Side-chain swaps in a minibinder against ribosomal RNA methyltransferase H

The target is ribosomal RNA large subunit methyltransferase H from Gammaproteobacteria.

Target sequence: MQVKLFYISYKNKISSWEQDYLKKISSPIKLEMKPLLSKKSYKRIEDQKRYEGDLFLSGKADSSKYHCFDKSGKVLSTEKFANFLDVSQTVTALFIGGAYGIHNEIIDKASSLISIGKMEFTHELFRIMVLEQIYRVSCIHSNHPFHQI

The site combines a helical face, including Trp17, Asp20, Tyr21, Leu125, Met129 and Glu132, with loops around Met119 and the tail from Phe146 to Ile149. The 94-residue binder meets it mainly through strands.

Starting binder: GRLARLSRNVFRYVDDDDNVYLIFDYEDRDGRERVAVVGPLKASDGLAPLSEAMVARDREEGDMLVFLKSESSQLYVLYINVYDPERRPKIYRH

Co-folded model of the target and the binder:
Amino acid sequence: MQVKLFYISYKNKISSWEQDYLKKISSPIKLEMKPLLSKKSYKRIEDQKRYEGDLFLSGKADSSKYHCFDKSGKVLSTEKFANFLDVSQTVTALFIGGAYGIHNEIIDKASSLISIGKMEFTHELFRIMVLEQIYRVSCIHSNHPFHQI
Amino acid sequence: GRLARLSRNVFRYVDDDDNVYLIFDYEDRDGRERVAVVGPLKASDGLAPLSEAMVARDREEGDMLVFLKSESSQLYVLYINVYDPERRPKIYRH
Repeated sequence: MQVKLFYISYKNKISSWEQDYLKKISSPIKLEMKPLLSKKSYKRIEDQKRYEGDLFLSGKADSSKYHCFDKSGKVLSTEKFANFLDVSQTVTALFIGGAYGIHNEIIDKASSLISIGKMEFTHELFRIMVLEQIYRVSCIHSNHPFHQI
Repeated sequence: GRLARLSRNVFRYVDDDDNVYLIFDYEDRDGRERVAVVGPLKASDGLAPLSEAMVARDREEGDMLVFLKSESSQLYVLYINVYDPERRPKIYRH
């Protein structure tokens, strides 16, 4: 299963934390980080959200289904998220919006909305939390037990 | 023992028996500063020397995730609820 994680970014580089998670996420999940470089800053929040939504649609560039991470979404257990990333699908697209969230037109056409809870986060920390969930799902699908110490 | 800072609010302490303790501060529901201590942990349990941490907090519910990384880039995550002493902290090695 291929997972494409699209996210609004102000840099072309991922952090060492993200790099280390990418090394751990394994078959059957093939994860691709898809940064959407934001080059514009709009004064009105709705214009910024619209611009970022257009970056996503252009970067994804196909009509396949996608899912959004948003505060208004359902908080999913790892098991429910694993069922959500069904290995019978060839590609799953995920989108993390910018600081103001995701434009309603993008949300309305998403197959689902996902929340990772109410924790305080920076953009990097949010992505690390998403990568942790994807890692845990990869363990479930590969029957690799979590090593508790 | 030996004390090292892993991030702004997270420390690693190693005692004379090579037991490792994670020490970090948080604010309780009343806004008071508190300290949490997690340990003992040992290298024989799979814990490599830790060098860096990142913390996510849910201040309303008390859930915390402490992401930990060793000098060799081994990843760990600590799950803890600082408002509920009945919940044991859990540390996973990735």

All structures and effects on binding here are computed estimates, not measured results. Each mutant is built on and compared with the baseline, the best design so far. Swaps are always in the binder, and the residues they contact are the target's.

Mutant 1. The swaps are p.Arg59Tyr, p.Lys69Leu and p.His94Phe. Arg59 and Lys69 form salt bridges with target Glu120 and Asp20, while His94 lies against Tyr21 and Tyr135 and hydrogen-bonds to Glu132. The predicted binding verdict is strongly unfavorable, and no reliable complex emerges. Removing three polar anchors together may be the cause.

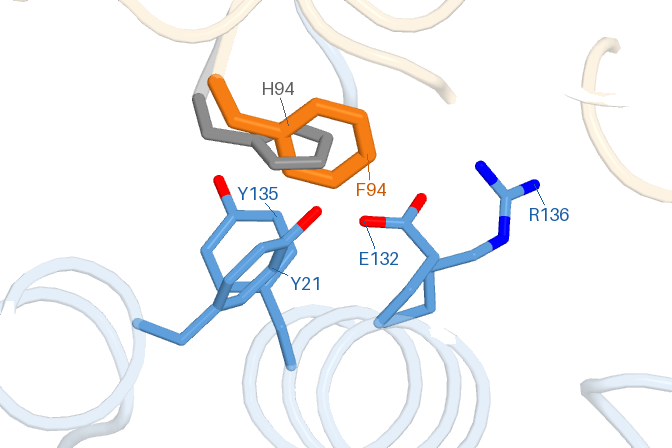
The p.His94Phe swap, overlaid on the baseline pose near target Tyr21, Glu132, Tyr135 and Arg136, with the old side chain gray, the new one orange and target residues blue. Here and below, any dashes link polar atoms that lie close in one sampled model; the discussion ignores those that don't recur across predictions.

Mutant 2. Here p.Lys69Val accompanies p.Leu75Ala. Besides its salt bridge, Lys69 hydrogen-bonds to target Ser16; Leu75 covers Trp17, Asp20 and Tyr21. If these swaps are introduced, binding is expected to weaken sharply. The binder's placement is uncertain, but both shorter side chains plausibly leave this helix poorly covered.

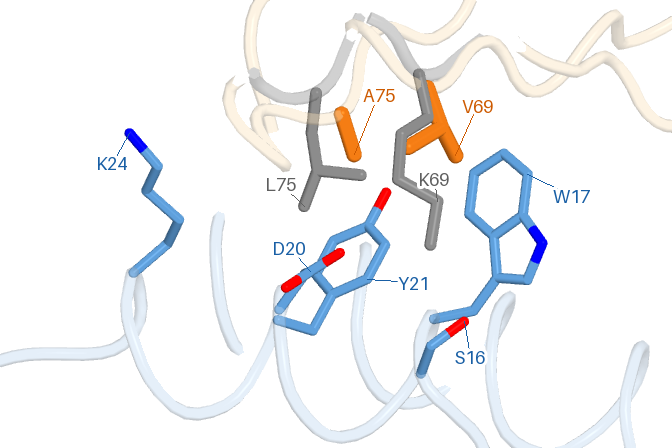
The p.Lys69Val and p.Leu75Ala swaps, overlaid on the baseline pose near target Ser16, Trp17, Asp20 and Tyr21.

Mutant 3. This pairs p.Leu68Glu with p.Lys90Ala. Leu68 only grazes target Trp17, and Lys90 rests on Gln148. Carrying both, the binder is greatly impaired in predicted binding. No dependable pose results; a charge replacing a strand leucine might disturb the fold, though the lost lysine could also matter.

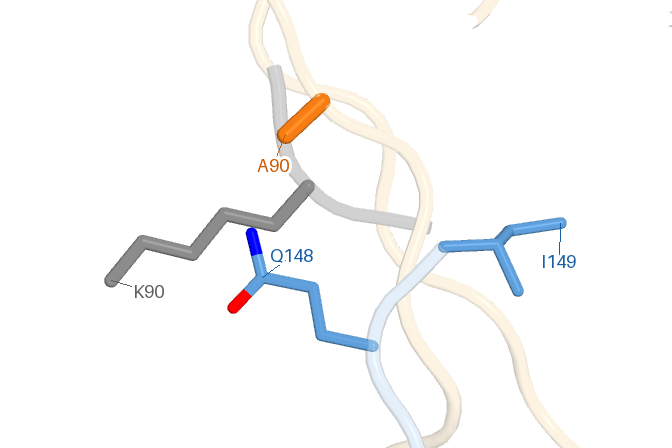
The p.Lys90Ala swap, overlaid on the baseline pose near target Gln148 and Ile149.

Mutant 4. The swaps are p.Phe11Ile, p.Ser73Gly and p.Leu75Ile. Phe11 has no stable contact, Ser73 hydrogen-bonds to target Asp20, and Leu75 covers the Trp17 patch. What they do, basically, is leave modelled binding about as it was. Ile75 keeps Asp20 and Tyr21 but loses Trp17, and the serine's hydrogen bond appears dispensable.

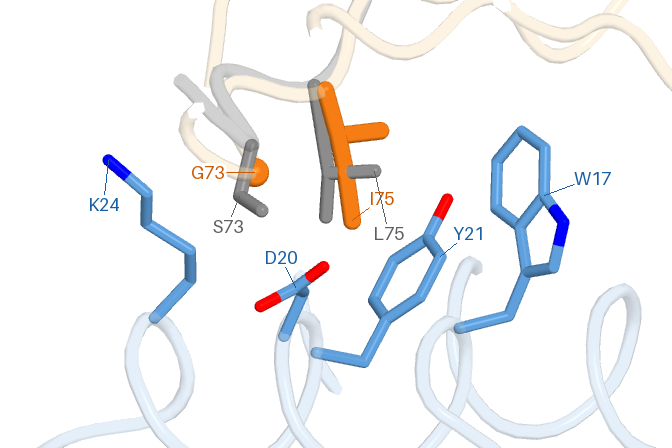
The p.Ser73Gly and p.Leu75Ile swaps beside target Trp17, Asp20, Tyr21 and Lys24.

Mutant 5. This combines p.Phe67Tyr, p.Ile91Met and p.His94Glu. Phe67 sits among target Trp17, Leu125, Ile128, Met129 and Glu132; Ile91 pairs its backbone with Ile149; His94 bonds to Glu132. Predicted affinity turns out essentially unchanged. Tyr67 adds Tyr21, and Met91 keeps the pairing. Glu94 gains a salt bridge to Arg136, perhaps offset by repulsion from Glu132.

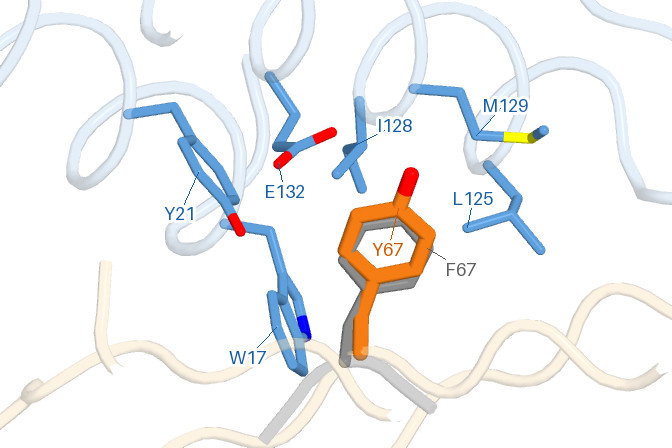
The p.Phe67Tyr swap among target Trp17, Tyr21, Leu125, Ile128, Met129 and Glu132.

Mutant 6. Next come p.Met54Ile and p.Arg93Tyr. Met54 touches target Trp17, Glu124 and Leu125, while Arg93 holds His147 through backbone and side chain. The computed consequence for complex formation is a loss. Ile54 misses Glu124, and Tyr93 keeps the backbone bond and reaches Ile149 but drops the other hydrogen bond. The binder also releases Glu120, so the cause is hard to place.

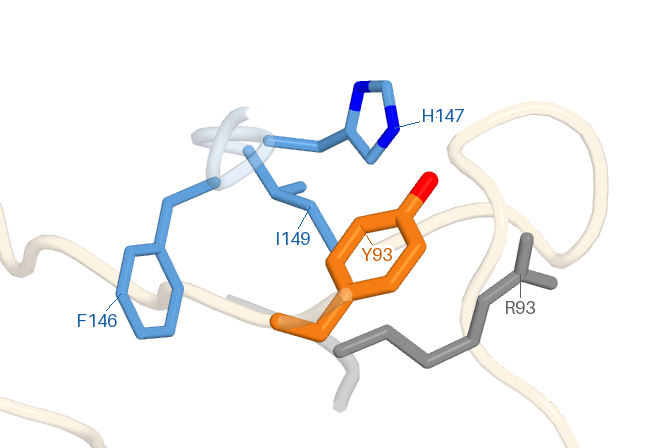
The p.Arg93Tyr swap beside target Phe146, His147 and Ile149.

Mutant 7. The swaps are p.Val37Ser, p.Arg57Tyr and p.Ile91Leu. Val37 makes no steady contact, while Arg57 and Ile91 form backbone bonds with target Glu120 and Ile149. The predicted verdict is favorable, and this becomes the baseline. Leu91 keeps its pairing and Tyr57 skims Met119 and Phe121. The Glu120 contacts vanish, while binder Ala56 gains Phe121 and Arg93 gains Ile149. Better nonpolar packing may help, but similar shifts accompany mutant 6, so the explanation is incomplete.

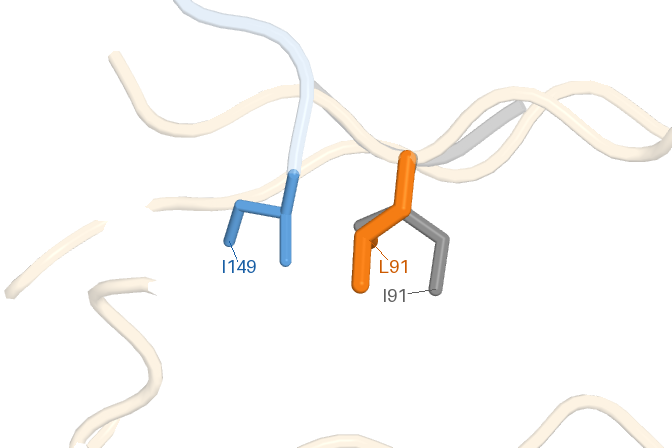
The p.Ile91Leu swap beside target Ile149.

Mutant 8. This pairs p.Arg8Glu with p.Leu65Gln. Arg8 has no lasting contact, and Leu65 now just brushes target Met129. With these introduced, binding is expected to stay about the same. Gln65 lightly touches Met129 and Glu132, suggesting that this edge tolerates a polar group.

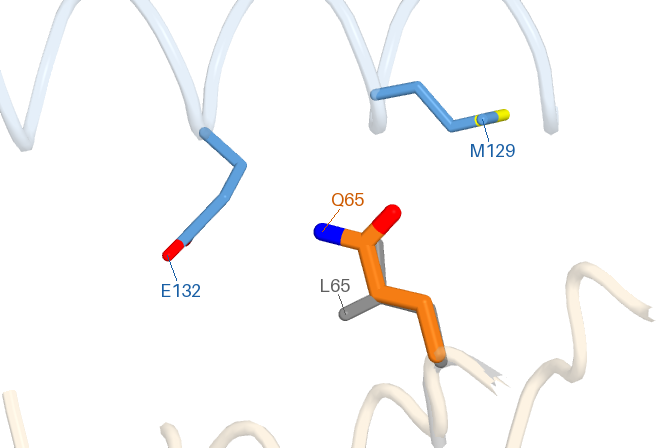
The p.Leu65Gln swap near target Met129 and Glu132.

Mutant 9. Here p.Leu65Gln comes with p.Leu41Phe, at a loop leucine that grazes target Ile149. Carrying both, the binder is improved in predicted binding and becomes the baseline. Phe41 and Gln65 make only glancing contacts, which do not explain the gain. Mutant 8 hints that Phe41 contributes, without isolating it.

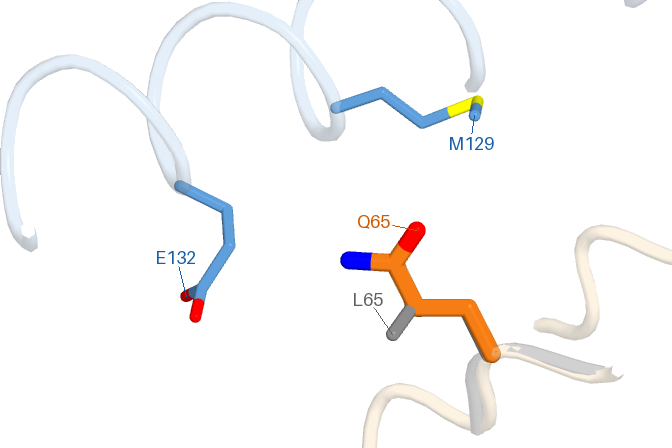
The p.Leu65Gln swap in this mutant, with target Met129 and Glu132.

Mutant 10. The swaps are p.Gly46Asn, p.Glu52Leu and p.Arg93Tyr. Gly46 skims target Ile149, Glu52 hydrogen-bonds to Trp17, and Arg93 lies along His147 and Ile149. Together they greatly reduce modelled binding, leaving no trustworthy pose. Leucine cannot accept the tryptophan's hydrogen bond, which is one possible cause.

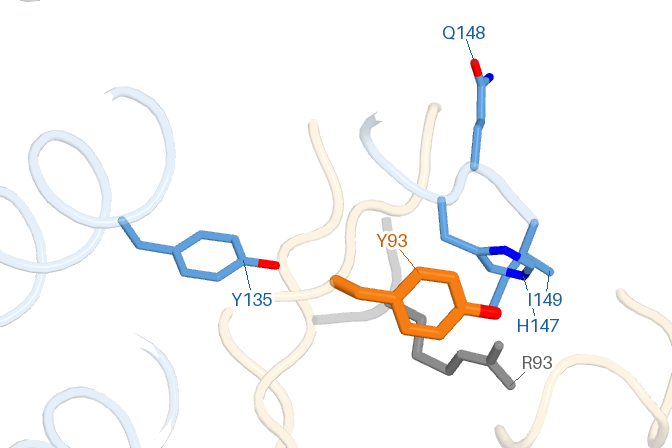
The p.Arg93Tyr swap, overlaid on the baseline pose near target Tyr135, His147, Gln148 and Ile149.

Mutant 11. This combines p.Leu47Gln, p.Asp58Glu and p.Pro89Gly. Leu47 and Pro89 brush target Ile149 and Gln148, and Asp58 rests on Met119. Predicted affinity turns out much lower. Glu58 adds Lys118, but Gln47 and Gly89 lose touch, and binder Arg93 stops packing against the tail. Looser binder loops may undermine that grip.

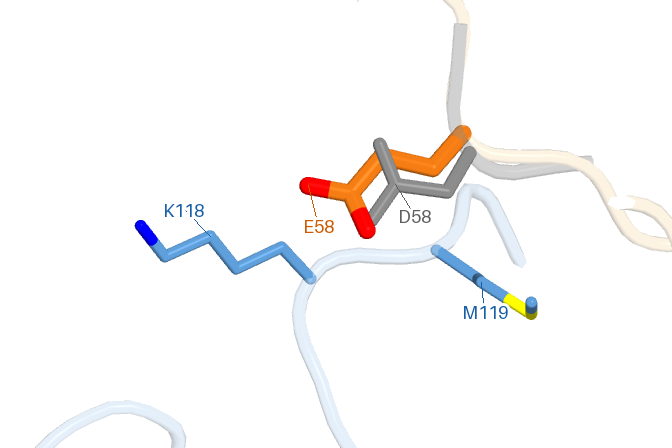
The p.Asp58Glu swap beside target Lys118 and Met119.

Mutant 12. The swaps are p.Arg8Glu, p.Asp45Ser and p.Gln65Leu. Arg8 lacks steady contacts, Asp45 skims target His147 and Ile149, and Gln65 skims Met129 and Glu132. The computed consequence is a loss of binding. Leu65 settles onto Met129, but binder Lys90 and Arg93 lose packing on Gln148 and His147, which may outweigh it.

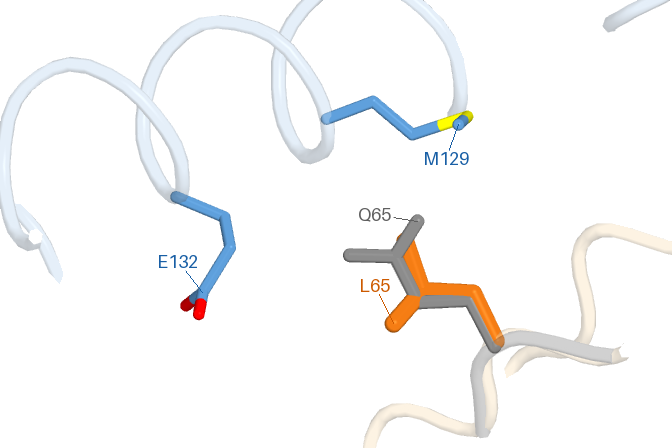
The p.Gln65Leu swap near target Met129 and Glu132.

Mutant 13. This brings p.Asp58Leu, p.Gln74Met and p.Leu91Phe. Asp58 touches target Met119, Gln74 grazes Lys24, and Leu91 pairs with Ile149. The predicted verdict is strongly unfavorable, with no credible complex. A ring at 91 may crowd a position that accepts isoleucine, methionine and leucine, though the other swaps remain suspects.

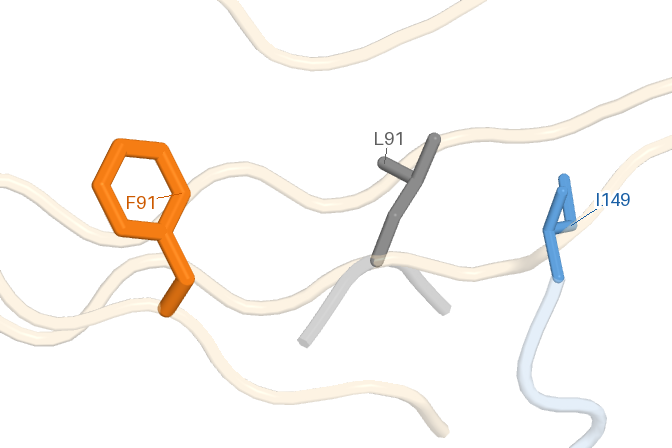
The p.Leu91Phe swap, overlaid on the baseline pose beside target Ile149.

Mutant 14. Here p.Asp18Gly joins p.Asp45Asn. Binder Asp18 has no stable contact, and Asp45 lightly meets target His147 and Ile149. If both are introduced, binding is expected to change little. Asn45 keeps the same light contacts, so neither charge seems essential.

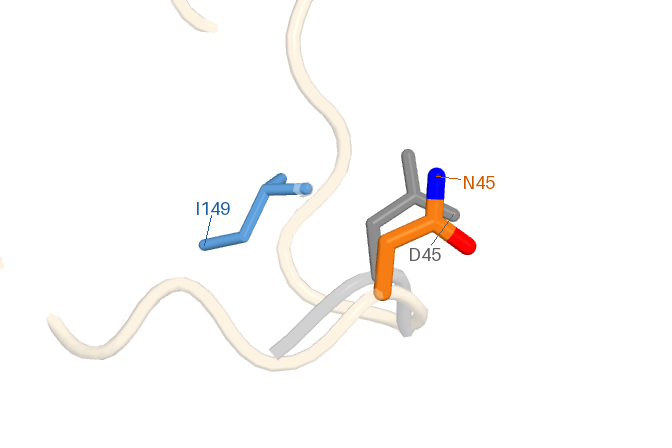
The p.Asp45Asn swap near target Ile149.

Mutant 15. The swaps are p.Glu52Arg, p.Ala56Arg and p.Gln74Asp. Glu52 bonds to target Trp17, Ala56 nestles among Phe121, Leu125 and Met129, and Gln74 grazes Lys24. Carrying them, the binder is impaired in predicted binding. Arg52 trades the Trp17 hydrogen bond for a salt bridge to Glu124; Arg56 reaches the Ile116 backbone but leaves Leu125. Binder Val77 and Tyr79 lose Glu132, suggesting that the long arginines displace the sheet.

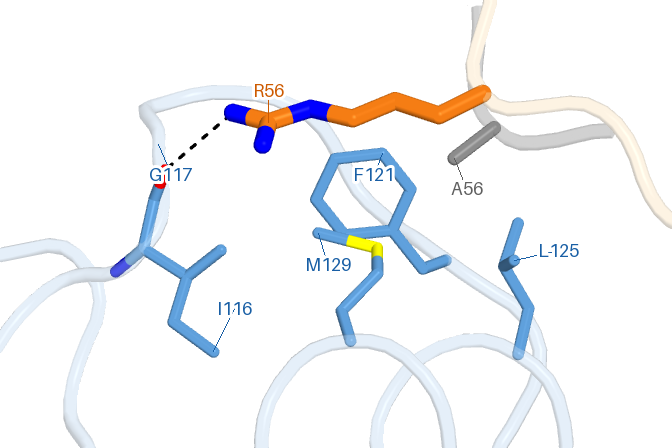
The p.Ala56Arg swap among target Ile116, Gly117, Phe121, Leu125 and Met129.

Mutant 16. This pairs p.Val14Thr with p.Lys90Arg. Val14 makes no steady contact, and Lys90 rests on target Gln148. The swaps basically leave modelled binding as it was. Arg90 keeps that contact, so either long basic side chain seems to serve.

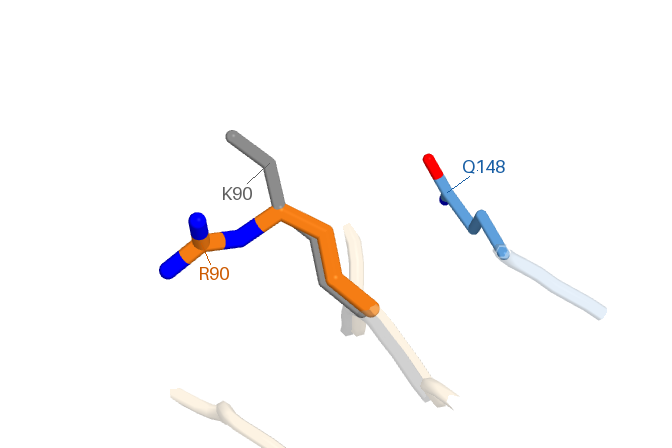
The p.Lys90Arg swap beside target Gln148.

Mutant 17. Here p.Phe41Leu accompanies p.Gln65Tyr. Phe41 brushes target Ile149, and Gln65 brushes Met129 and Glu132. Predicted affinity turns out lower. Tyr65 lies against Met129, but Leu41 loses its contact and binder Lys90 leaves Gln148. As in mutant 12, a weaker hold on the tail may be responsible.

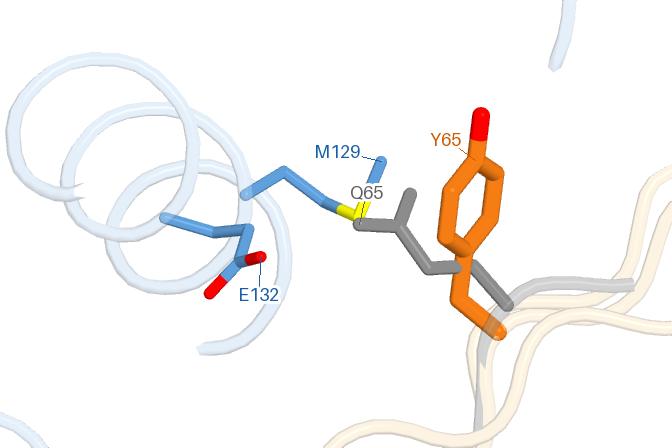
The p.Gln65Tyr swap near target Met129 and Glu132.

Mutant 18. The swaps are p.Leu47Ile and p.Lys69Arg. Leu47 grazes target Ile149, while Lys69 engages Ser16, Trp17 and Asp20. The computed consequence for complex formation is a loss. Ile47 still grazes Ile149, and Arg69 keeps the salt bridge but not the Ser16 hydrogen bond; binder Val77 also loses Glu132. Charge alone may not be enough at 69.

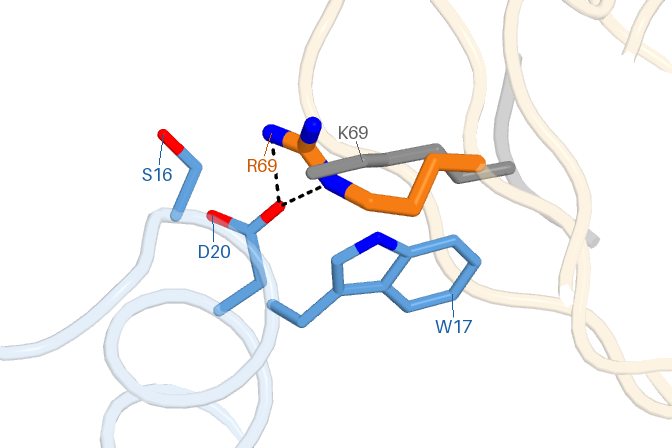
The p.Lys69Arg swap beside target Ser16, Trp17 and Asp20.

The best design is mutant 9, carrying p.Val37Ser, p.Leu41Phe, p.Arg57Tyr, p.Leu65Gln and p.Ile91Leu. It is predicted to bind better than the start, with a confidently modelled interface.

Final binder: GRLARLSRNVFRYVDDDDNVYLIFDYEDRDGRERVASVGPFKASDGLAPLSEAMVAYDREEGDMQVFLKSESSQLYVLYINVYDPERRPKLYRH

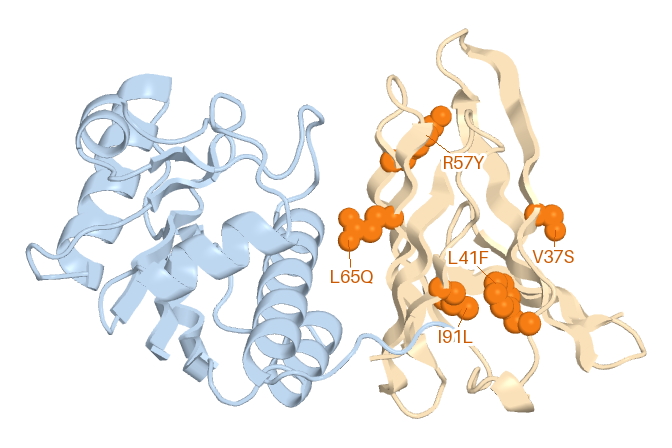
The whole final complex, with the target pale blue, the binder pale orange and side chains that differ from the start as orange spheres.

On the target's helical face, the predictions favor nonpolar cover: an aromatic at binder 67, methionine at 54, small alanine at 56, and leucine or isoleucine at 75. Around it they favor binder Glu52 bonding to target Trp17, Lys69 to Ser16 and Asp20, and Tyr79 and His94 to Glu132.

At the target's tail, they favor backbone pairing through an aliphatic residue at binder 91 and arginine at 93, supported by Tyr92 and lysine or arginine at 90, with Phe41 and Gln65 kept together. They disfavor mutants that replace Lys69 or Glu52, enlarge Ala56, or gain contacts elsewhere while loosening the tail. Because every mutant combines swaps, these preferences for individual positions remain inferences.